# Side-chain changes in a minibinder against a Fokinia lipoprotein

The starting design is a helical minibinder of 66 residues, with no reliably predicted position on its target, a putative peptidoglycan-associated lipoprotein from Fokinia. All structures and binding outcomes here are computed, not measured.

Target sequence: MLKKLFIFGVAALSLTACAGCKTEVPTLEDAAALTSSDGELAQALLKSHANIVYFDFDKYSLDAADKQKLDQVSDLLKKYPKASVVIEGHTDSIGTEKYNIGLGERRANSIKQYLTSKGGISSERLTIVSYGNSVPVADNSTPEGRAQNRRGVVNNK

Starting design: SLSEEERDEYAFKMIEYGKKAVEAEQRGDPKAEEYKRKALEYAEKAGSEDSELAVESIIEYYREQQ

This is the structural model for those sequences.
């Protein structure tokens, strides 16, 4: 009885504040959506095409295009306030593995700092991780492939 | 403004001179400092955000390979 009582009480209270609507019990789809806010954020991030930002060689500062994308990410994070994200830092293959782990960390941290300071997102919702050059998405033997690999990625947890 | 390919070529030269600096250092060659300065110059030409950190990382790597 305890689990059912707590779950029902929370869901019912959340929905009774709906202005101008009937006091309806949420459907199973509505309850699943409430319990899967990370999944909803993940879908929204993918549809936005704003969840990936790119960096020039050995850069970890954000340019204007990156900031425009991250403003969209910030808006999505505000829409789903219970969700958390992992910010992944990635590099091309130029340089050492050890250096590129550090560069990935700096890239992920630049995104986190932008989301916290400009976006107003709580830092507890933003975990950073660096993959360095270990997870390429394009051919590191070409300049174009290297540009695709120099990226920061915002994923749900 | 440099192309991505031109920046990448400067980055490869940074690595080359970083390796040369370590090799010269280990044989007691005073050119080691000249090679380090060239590595820093190429890091800057490649657009490195922290050229000293990038070059130190290369030098540390090659010192460990000995």
């Amino acid at each position: 009885m305890l689990k059912k009582l707590f779950i029902f009480g929370v869901a019912a209270l959340s929905l009774t504040a709906c202005a101008g609507c009937k006091t309806e019990v949420p459907t199973l789809e509505d309850a699943a959506a409430l319990t899967s806010s990370d999944g909803e954020l993940a879908q929204a991030l993918l549809k936005s095409h704003a969840n990936i930002v790119y960096f020039d060689f050995d850069k970890y500062s954000l340019d204007a295009a990156d900031k425009q994308k991250l403003d969209q990410v910030s808006d999505l994070l505000k829409k789903y306030p219970k969700a958390s994200v992992v910010i992944e830092g990635h590099t091309d293959s130029i340089g050492t593995e050890k250096y590129n782990i550090g560069l990935g960390e700096r890239r992920a941290n630049s995104i986190k700092q932008y989301l916290t300071s400009k976006g107003g997102i709580s830092s507890e919702r933003l975990t950073i991780v660096s993959y360095g050059n270990s997870v390429p998405v394009a051919d590191n033997s070409t300049p174009e492939g290297r540009a695709q690999n120099r990226r920061g990625v915002v994923n749900n947890k | 403004s440099l192309s991505e390919e031109e920046r990448d070529e400067y980055a490869f030269k940074m690595i080359e001179y970083g390796k040369k600096a370590v090799e010269a250092e280990q044989r007691g060659d005073p050119k080691a400092e000249e090679y380090k300065r060239k590595a820093l110059e190429y890091a800057e030409k490649a657009g490195s955000e922290d050229s000293e950190l990038a070059v130190e990382s290369i030098i540390e790597y090659y010192r460990e390979q000995q």

Each trial alters the parent sequence, meaning the best design up to that point. Changed residues always belong to the binder.

## Trial 1

Phenylalanine 12 to tryptophan, in helix 1, is paired with serine 48 to alanine, in a loop. Neither original residue has an established contact. Carrying these changes, the binder is predicted to bind worse than the parent sequence. Its placement remains uncertain, so contacts offer no explanation.

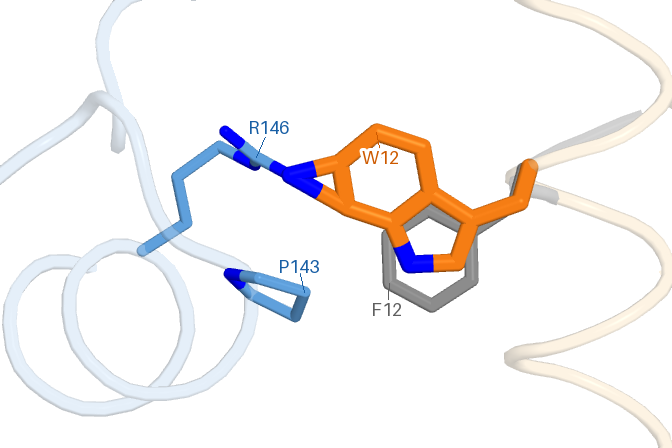
Phenylalanine 12 to tryptophan near target Pro143 and Arg146 in superimposed designs, with the old side chain gray, the new one orange and target residues blue. In every panel, a dashed line is a polar contact in that particular model; the discussion ignores those that don't recur across predictions.

## Trial 2

Here glutamate 5 to phenylalanine (helix 1) and aspartate 50 to histidine (loop) are examined, at positions with no known partners. Predicted binding is diminished. Two negative charges are removed, but without a dependable pose their role cannot be judged.

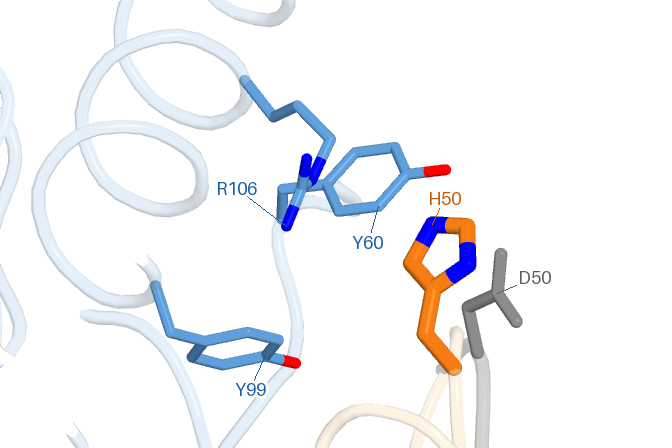
Aspartate 50 to histidine, with target Tyr60, Tyr99 and Arg106.

## Trial 3

Arginine 7 to alanine (helix 1) and aspartate 50 to asparagine also replace charged residues without assigned contacts. The variant is a weaker predicted binder. It too lacks a settled pose, leaving the cause open.

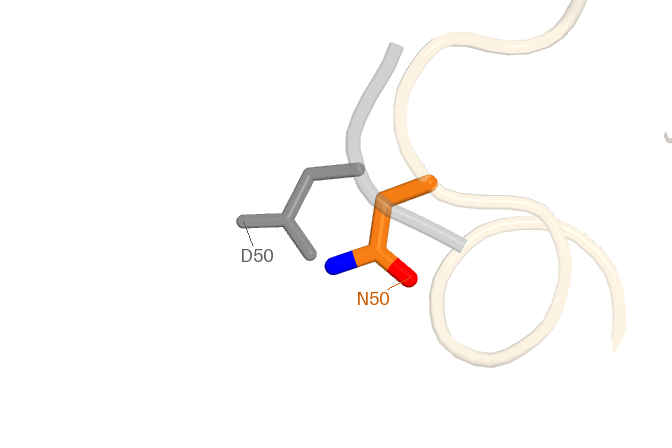
Aspartate 50 to asparagine, with no target residue close enough to draw.

## Trial 4

Glutamate 4 to serine, in helix 1, accompanies leucine 53 to aspartate and tyrosine 61 to glutamine, in helix 3. None of the original residues has a defined partner. Carrying these changes, the binder is predicted to bind better, and it becomes the parent sequence.

A credible pose now emerges. Binder Gln61 lies against target Gly95 and hydrogen-bonds to the backbone of target Ser93 and Gly95. Binder Asp53 rests on target Tyr99, while binder Ser4 only grazes target Asp56. A flexible amide plausibly suits this loop backbone better than a bulky ring, although the three changes cannot be credited separately.

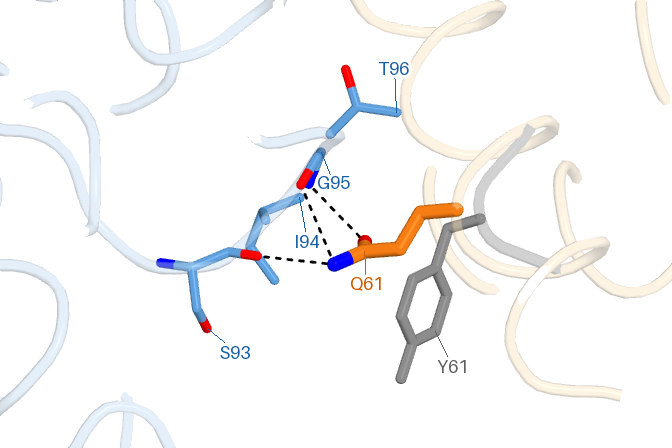
Tyrosine 61 to glutamine beside target Ser93 to Thr96, with the designs superimposed.

## Trial 5

Here phenylalanine 12 to tryptophan and isoleucine 15 to tyrosine are examined in helix 1. Binder Phe12 has no persistent contact, whereas Ile15 leans on target Ile94. Predicted binding is greatly enhanced, and both changes are carried forward.

Binder Trp12 packs against target Ile94 and Arg146, while Tyr15 only brushes target Ile94. Binder Asp8 gains contact with target Pro143 and a salt bridge to target Arg146. Less favorably, binder Asp53 leaves target Tyr99, and binder Asp50 approaches the like charge of target Asp58. The larger indole may span surface that phenylalanine cannot reach. Its different showing in trial 1 could reflect the companion change or the unsettled parent there.

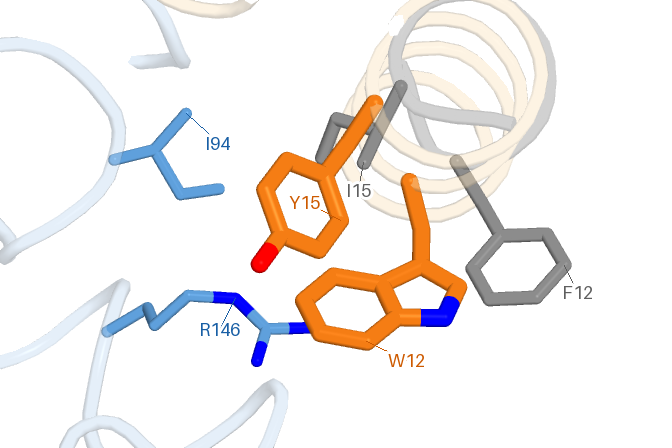
Phenylalanine 12 to tryptophan and isoleucine 15 to tyrosine, with target Ile94 and Arg146.

## Trial 6

Methionine 14 to alanine replaces a helix 1 side chain lying on target Phe57. Serine 51 to proline alters the start of helix 3, which skims target Asp58. The variant is a much stronger predicted binder and becomes the parent sequence.

Binder Ala14 makes no lasting contact, and Pro51 remains peripheral. Elsewhere, binder Tyr15 settles on target Ile94 and binder Asp53 returns to target Tyr99. Binder Asp50 loses a salt bridge to target Arg106 and gains a hydrogen bond to target Tyr60. The benefit is probably indirect: less bulk may let the helices seat better, and proline may stiffen the start of its helix.

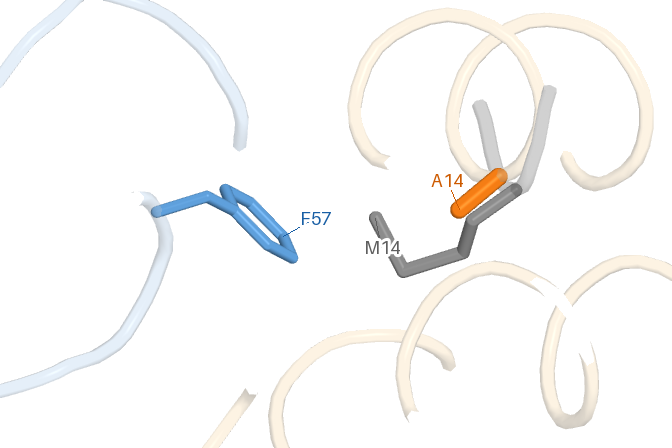
Methionine 14 to alanine, with target Phe57.

## Trial 7

Glycine 47 to aspartate and serine 48 to leucine alter the loop before helix 3. Binder Gly47 lightly touches target Phe57 and Lys59. Binder Ser48 fits against target Phe57 and Asp58, hydrogen-bonding to the latter. Carrying these changes, the binder is predicted to bind far worse, and has no reliable pose. Leucine lacks the bonding hydroxyl, while aspartate may restrict the turn or repel target Asp58.

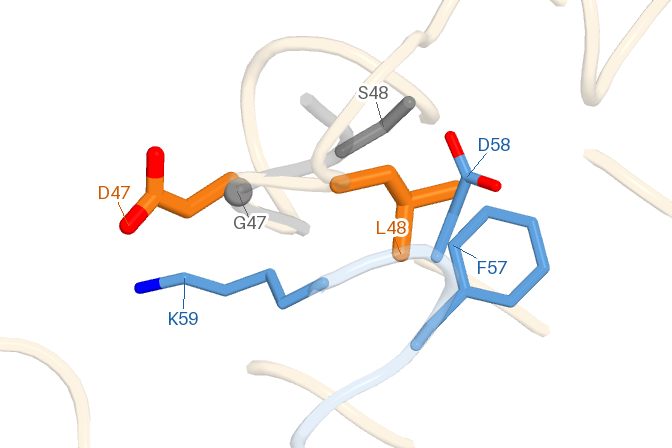
Serine 48 to leucine and glycine 47 to aspartate, overlaid on the parent pose beside target Phe57, Asp58 and Lys59.

## Trial 8

Here alanine 11 to leucine, glutamate 60 to phenylalanine and glutamine 61 to glutamate are examined. Binder Ala11, in helix 1, touches target Phe57. In helix 3, binder Glu60 and Gln61 both meet target Thr96, and Gln61 bonds to the target's Ser93 and Gly95 backbone. Predicted binding is sharply diminished, and the pose becomes uncertain. Glutamate cannot donate hydrogen bonds as glutamine does, and either larger hydrophobic residue may crowd the interface.

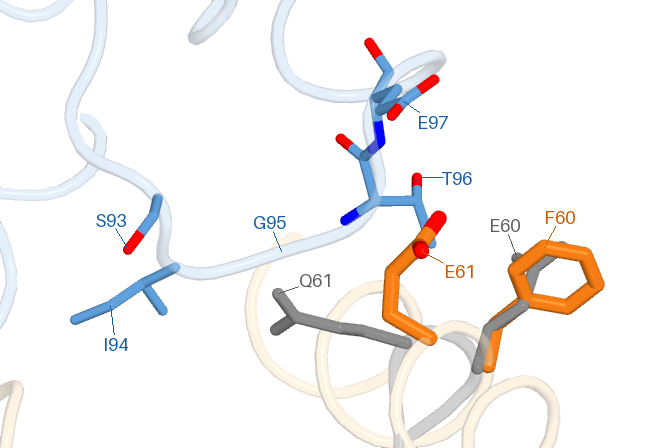
Glutamine 61 to glutamate and glutamate 60 to phenylalanine, overlaid on the parent pose beside target Ser93 to Glu97.

## Trial 9

Aspartate 8 to methionine joins alanine 11 to leucine and glutamine 61 to lysine. Binder Asp8 touches target Pro143 and forms salt bridges with target Arg146 and Arg150; the other two contact the target as in trial 8. The variant is a much weaker predicted binder, with no convincing placement. Methionine cannot pair with the arginines, and lysine may not reproduce the amide's bonding geometry. Leucine 11, shared with trial 8, is also suspect.

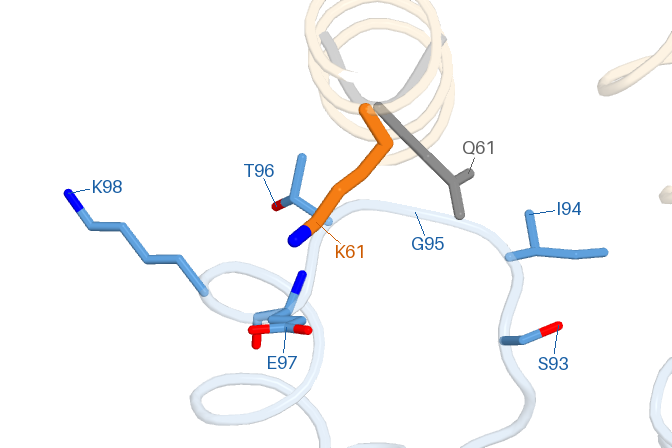
Glutamine 61 to lysine, overlaid on the parent pose beside target Ser93 to Lys98.

## Trial 10

Aspartate 8 to glutamate lengthens the acid facing the target arginines. Serine 48 to glutamine replaces the hydroxyl bonded to target Asp58, and glutamate 64 to isoleucine alters a helix 3 residue grazing target Thr96. Carrying these changes, the binder is predicted to bind far worse.

It adopts a different pose. Binder Glu8 keeps the salt bridges but now touches target Phe57 and nears the negative target Asp92. Binder Gln48 and Ile64 make no consistent contact. Losing the compact serine may be what displaces the binder.

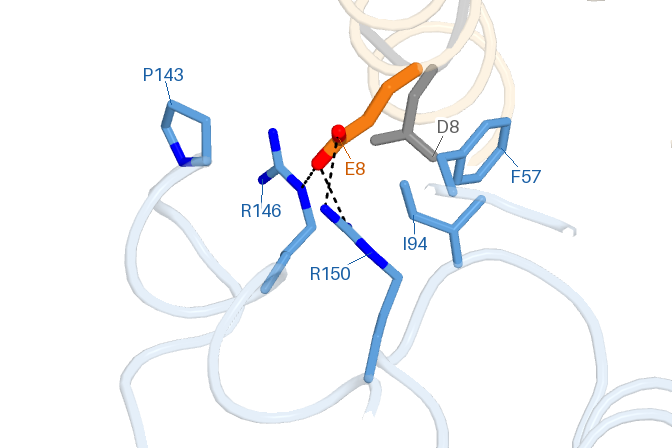
Aspartate 8 to glutamate in superimposed designs, with target Phe57, Ile94, Pro143, Arg146 and Arg150.

## Trial 11

Here aspartate 8 to tryptophan, aspartate 50 to valine and glutamine 61 to threonine are examined. Binder Asp8 pairs with the target arginines, and Gln61 with the target loop backbone. Binder Asp50 hydrogen-bonds to target Tyr60 and, through its backbone, to target Asp58. Predicted binding is greatly diminished, and no clear pose remains. Tryptophan forfeits the charge pairing, valine has no polar side chain, and threonine is probably too short to replace glutamine.

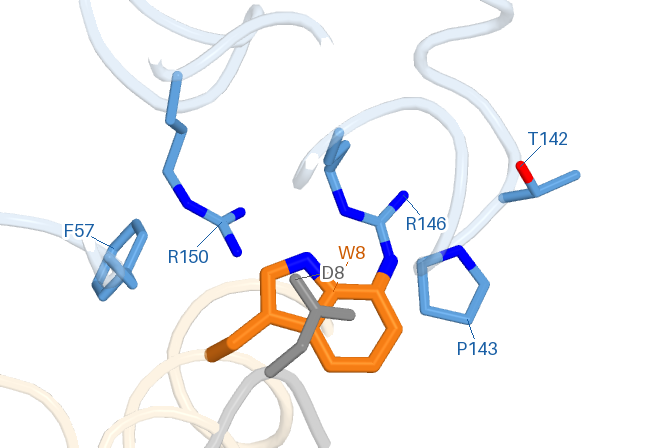
Aspartate 8 to tryptophan, with target Phe57, Pro143, Arg146 and Arg150.

## Trial 12

Glycine 47 to phenylalanine, proline 51 to leucine and glutamine 61 to tryptophan add bulk. The first two positions sit lightly against the target's Phe57 to Lys59 stretch, while the third bonds to target Ser93 and Gly95. The variant is a far weaker predicted binder and cannot be placed reliably. A ring at 61 may obstruct backbone bonding, and the other changes may reshape the binder's loop.

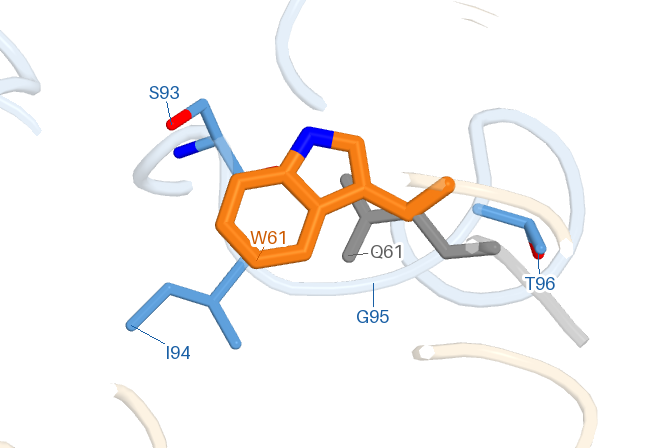
Glutamine 61 to tryptophan, with target Ser93 to Thr96.

## Trial 13

Arginine 7 to lysine and aspartate 8 to glutamate preserve the charges in helix 1. Binder Arg7 packs against target Asp56 and forms a salt bridge with it, while Asp8 engages target Pro143, Arg146 and Arg150. Carrying these changes, the binder is predicted to bind much like the parent sequence, which is retained.

The salt bridges survive, although packing is lost at position 7 and between binder Ala54 and target Phe57. Charge appears to matter more than exact shape here, suggesting that trial 10 suffered mainly from its other changes.

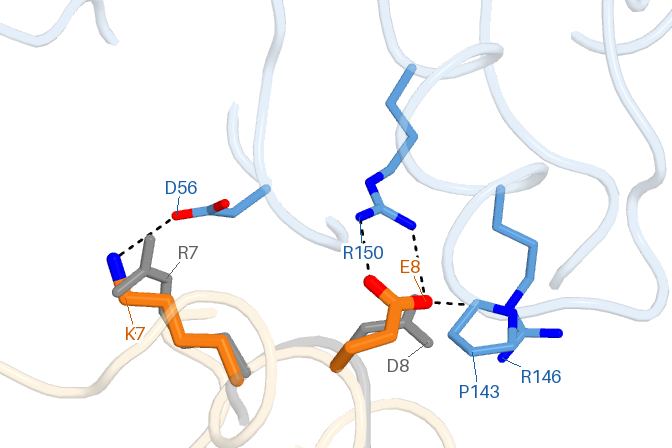
Aspartate 8 to glutamate and arginine 7 to lysine, with target Asp56, Pro143, Arg146 and Arg150.

## Trial 14

Here serine 48 to arginine and glutamine 61 to asparagine are examined. The original residues hydrogen-bond to target Asp58 and to the target's Ser93 and Gly95 backbone, respectively. Predicted binding is strongly diminished, with no trustworthy pose. Arginine complements the aspartate's charge but may not fit, while asparagine keeps the amide but may fall short of its partners.

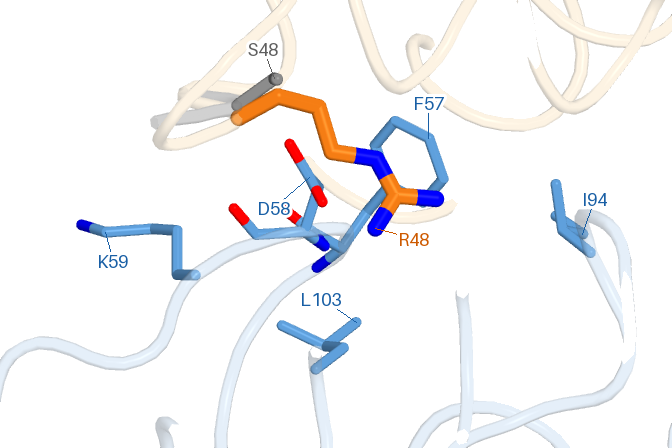
Serine 48 to arginine, overlaid on the parent pose near target Phe57, Asp58 and Lys59.

## Trial 15

Glutamate 49 to glutamine and aspartate 50 to serine neutralize two loop residues. Binder Glu49 lies along target Lys59 to Ser61, bonding backbone to backbone with target Asp58, and also to the target's Tyr60 and Ser61 backbone and Ser61 side chain. Binder Asp50 bonds to target Tyr60 and Asp58, despite sharing the latter's charge. The variant is predicted to be about equally effective, and the parent sequence stays.

Binder Gln49 preserves the hydrogen bonds, though not the packing on target Ser61. Binder Ser50 keeps its backbone bond, shedding both the repulsion and the bond to target Tyr60. These effects may cancel, and neither charge appears essential.

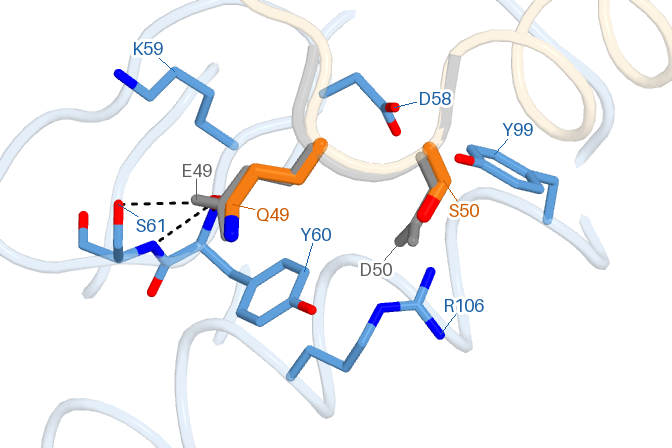
Glutamate 49 to glutamine and aspartate 50 to serine, with target Asp58 to Ser61, Tyr99 and Arg106.

## Trial 16

Glutamate 49 to tyrosine and aspartate 50 to asparagine alter the same hydrogen-bonded loop, alongside glutamate 60 to glutamine, which lies on target Thr96. Carrying these changes, the binder is predicted to bind far worse.

Binder Tyr49 retains its packing but loses the bonds to the target's Tyr60 and Ser61 backbone. Binder Asn50 keeps only its backbone bond, and Gln60 still touches target Thr96. Binder Asp53 and Ala54 lose their packing on the target, and binder Asp8 nears the like charge of target Asp92. Since serine at 50 is tolerated with similar contacts, the tyrosine is the likelier cause, perhaps by shifting helix 3.

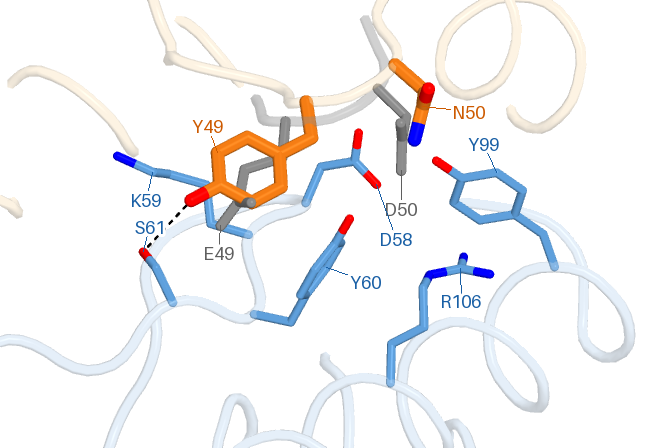
Glutamate 49 to tyrosine and aspartate 50 to asparagine, with target Asp58 to Ser61, Tyr99 and Arg106.

## Trial 17

Here serine 48 to arginine and aspartate 50 to lysine are examined, at loop positions that both hydrogen-bond to target Asp58. Predicted binding is greatly diminished, and the pose is no longer well defined. Any attraction to target Asp58 may be outweighed by crowding, or by repulsion from target Lys59 and Arg106.

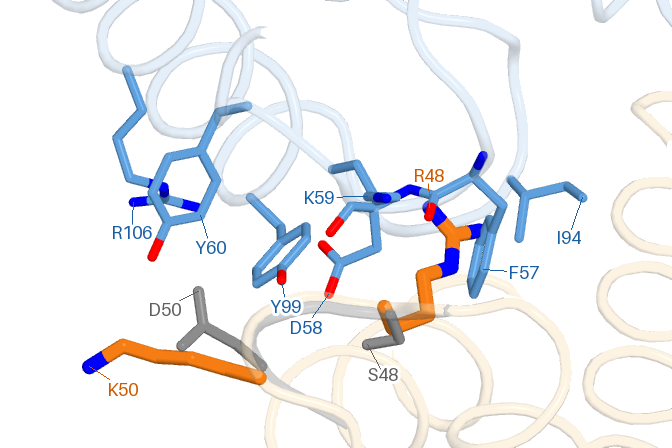
Serine 48 to arginine and aspartate 50 to lysine, overlaid on the parent pose near target Phe57 to Tyr60 and Arg106.

## The resulting design and what the target favors

The best design is that of trial 6, combining the changes from trials 4, 5 and 6. It has a confidently modelled interface and is predicted to bind far better than the starting design.

Final sequence: SLSSEERDEYAWKAYEYGKKAVEAEQRGDPKAEEYKRKALEYAEKAGSEDPEDAVESIIEQYREQQ

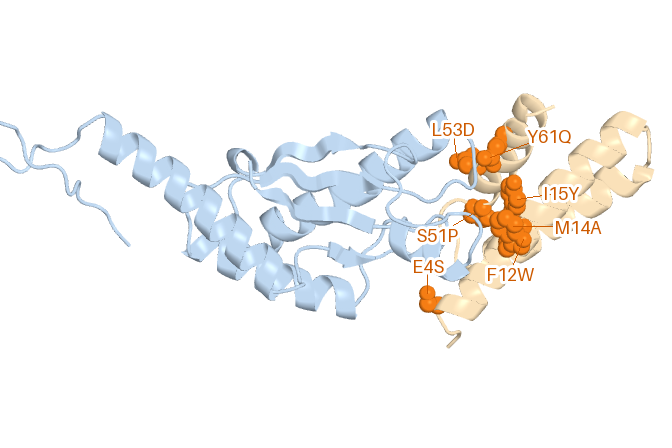
The final complex, with the target pale blue, the binder pale orange and side chains that differ from the start as orange spheres.

In binder helix 1, the predictions favor a positive residue at 7 for target Asp56 and an acid at 8 for target Arg146 and Arg150. They favor small alanines at 11 and 14 near target Phe57, with tryptophan 12 and tyrosine 15 covering target Ile94.

In the binder loop, they favor glycine 47, a compact serine 48 against target Phe57 and Asp58, and glutamate or glutamine at 49 to bond along target Asp58 to Ser61. Aspartate or serine serves at 50, followed by proline 51.

In binder helix 3, they favor glutamine 61 for the target's Ser93 and Gly95 backbone. Supporting contacts come from binder Asp53 and Ser57 on target Tyr99, binder Ala54 on target Phe57 and Asp58, and binder Ile58 on target Ile94. Binder Ser57 also bonds to the backbone of target Thr96, on which binder Glu60 rests.

The predictions disfavor bulk at binder positions 11, 47 and 48, an aromatic ring at 49, loss of the acid at 8, and every tested replacement of glutamine 61. Because all changes come in combinations, each single-position preference remains an inference.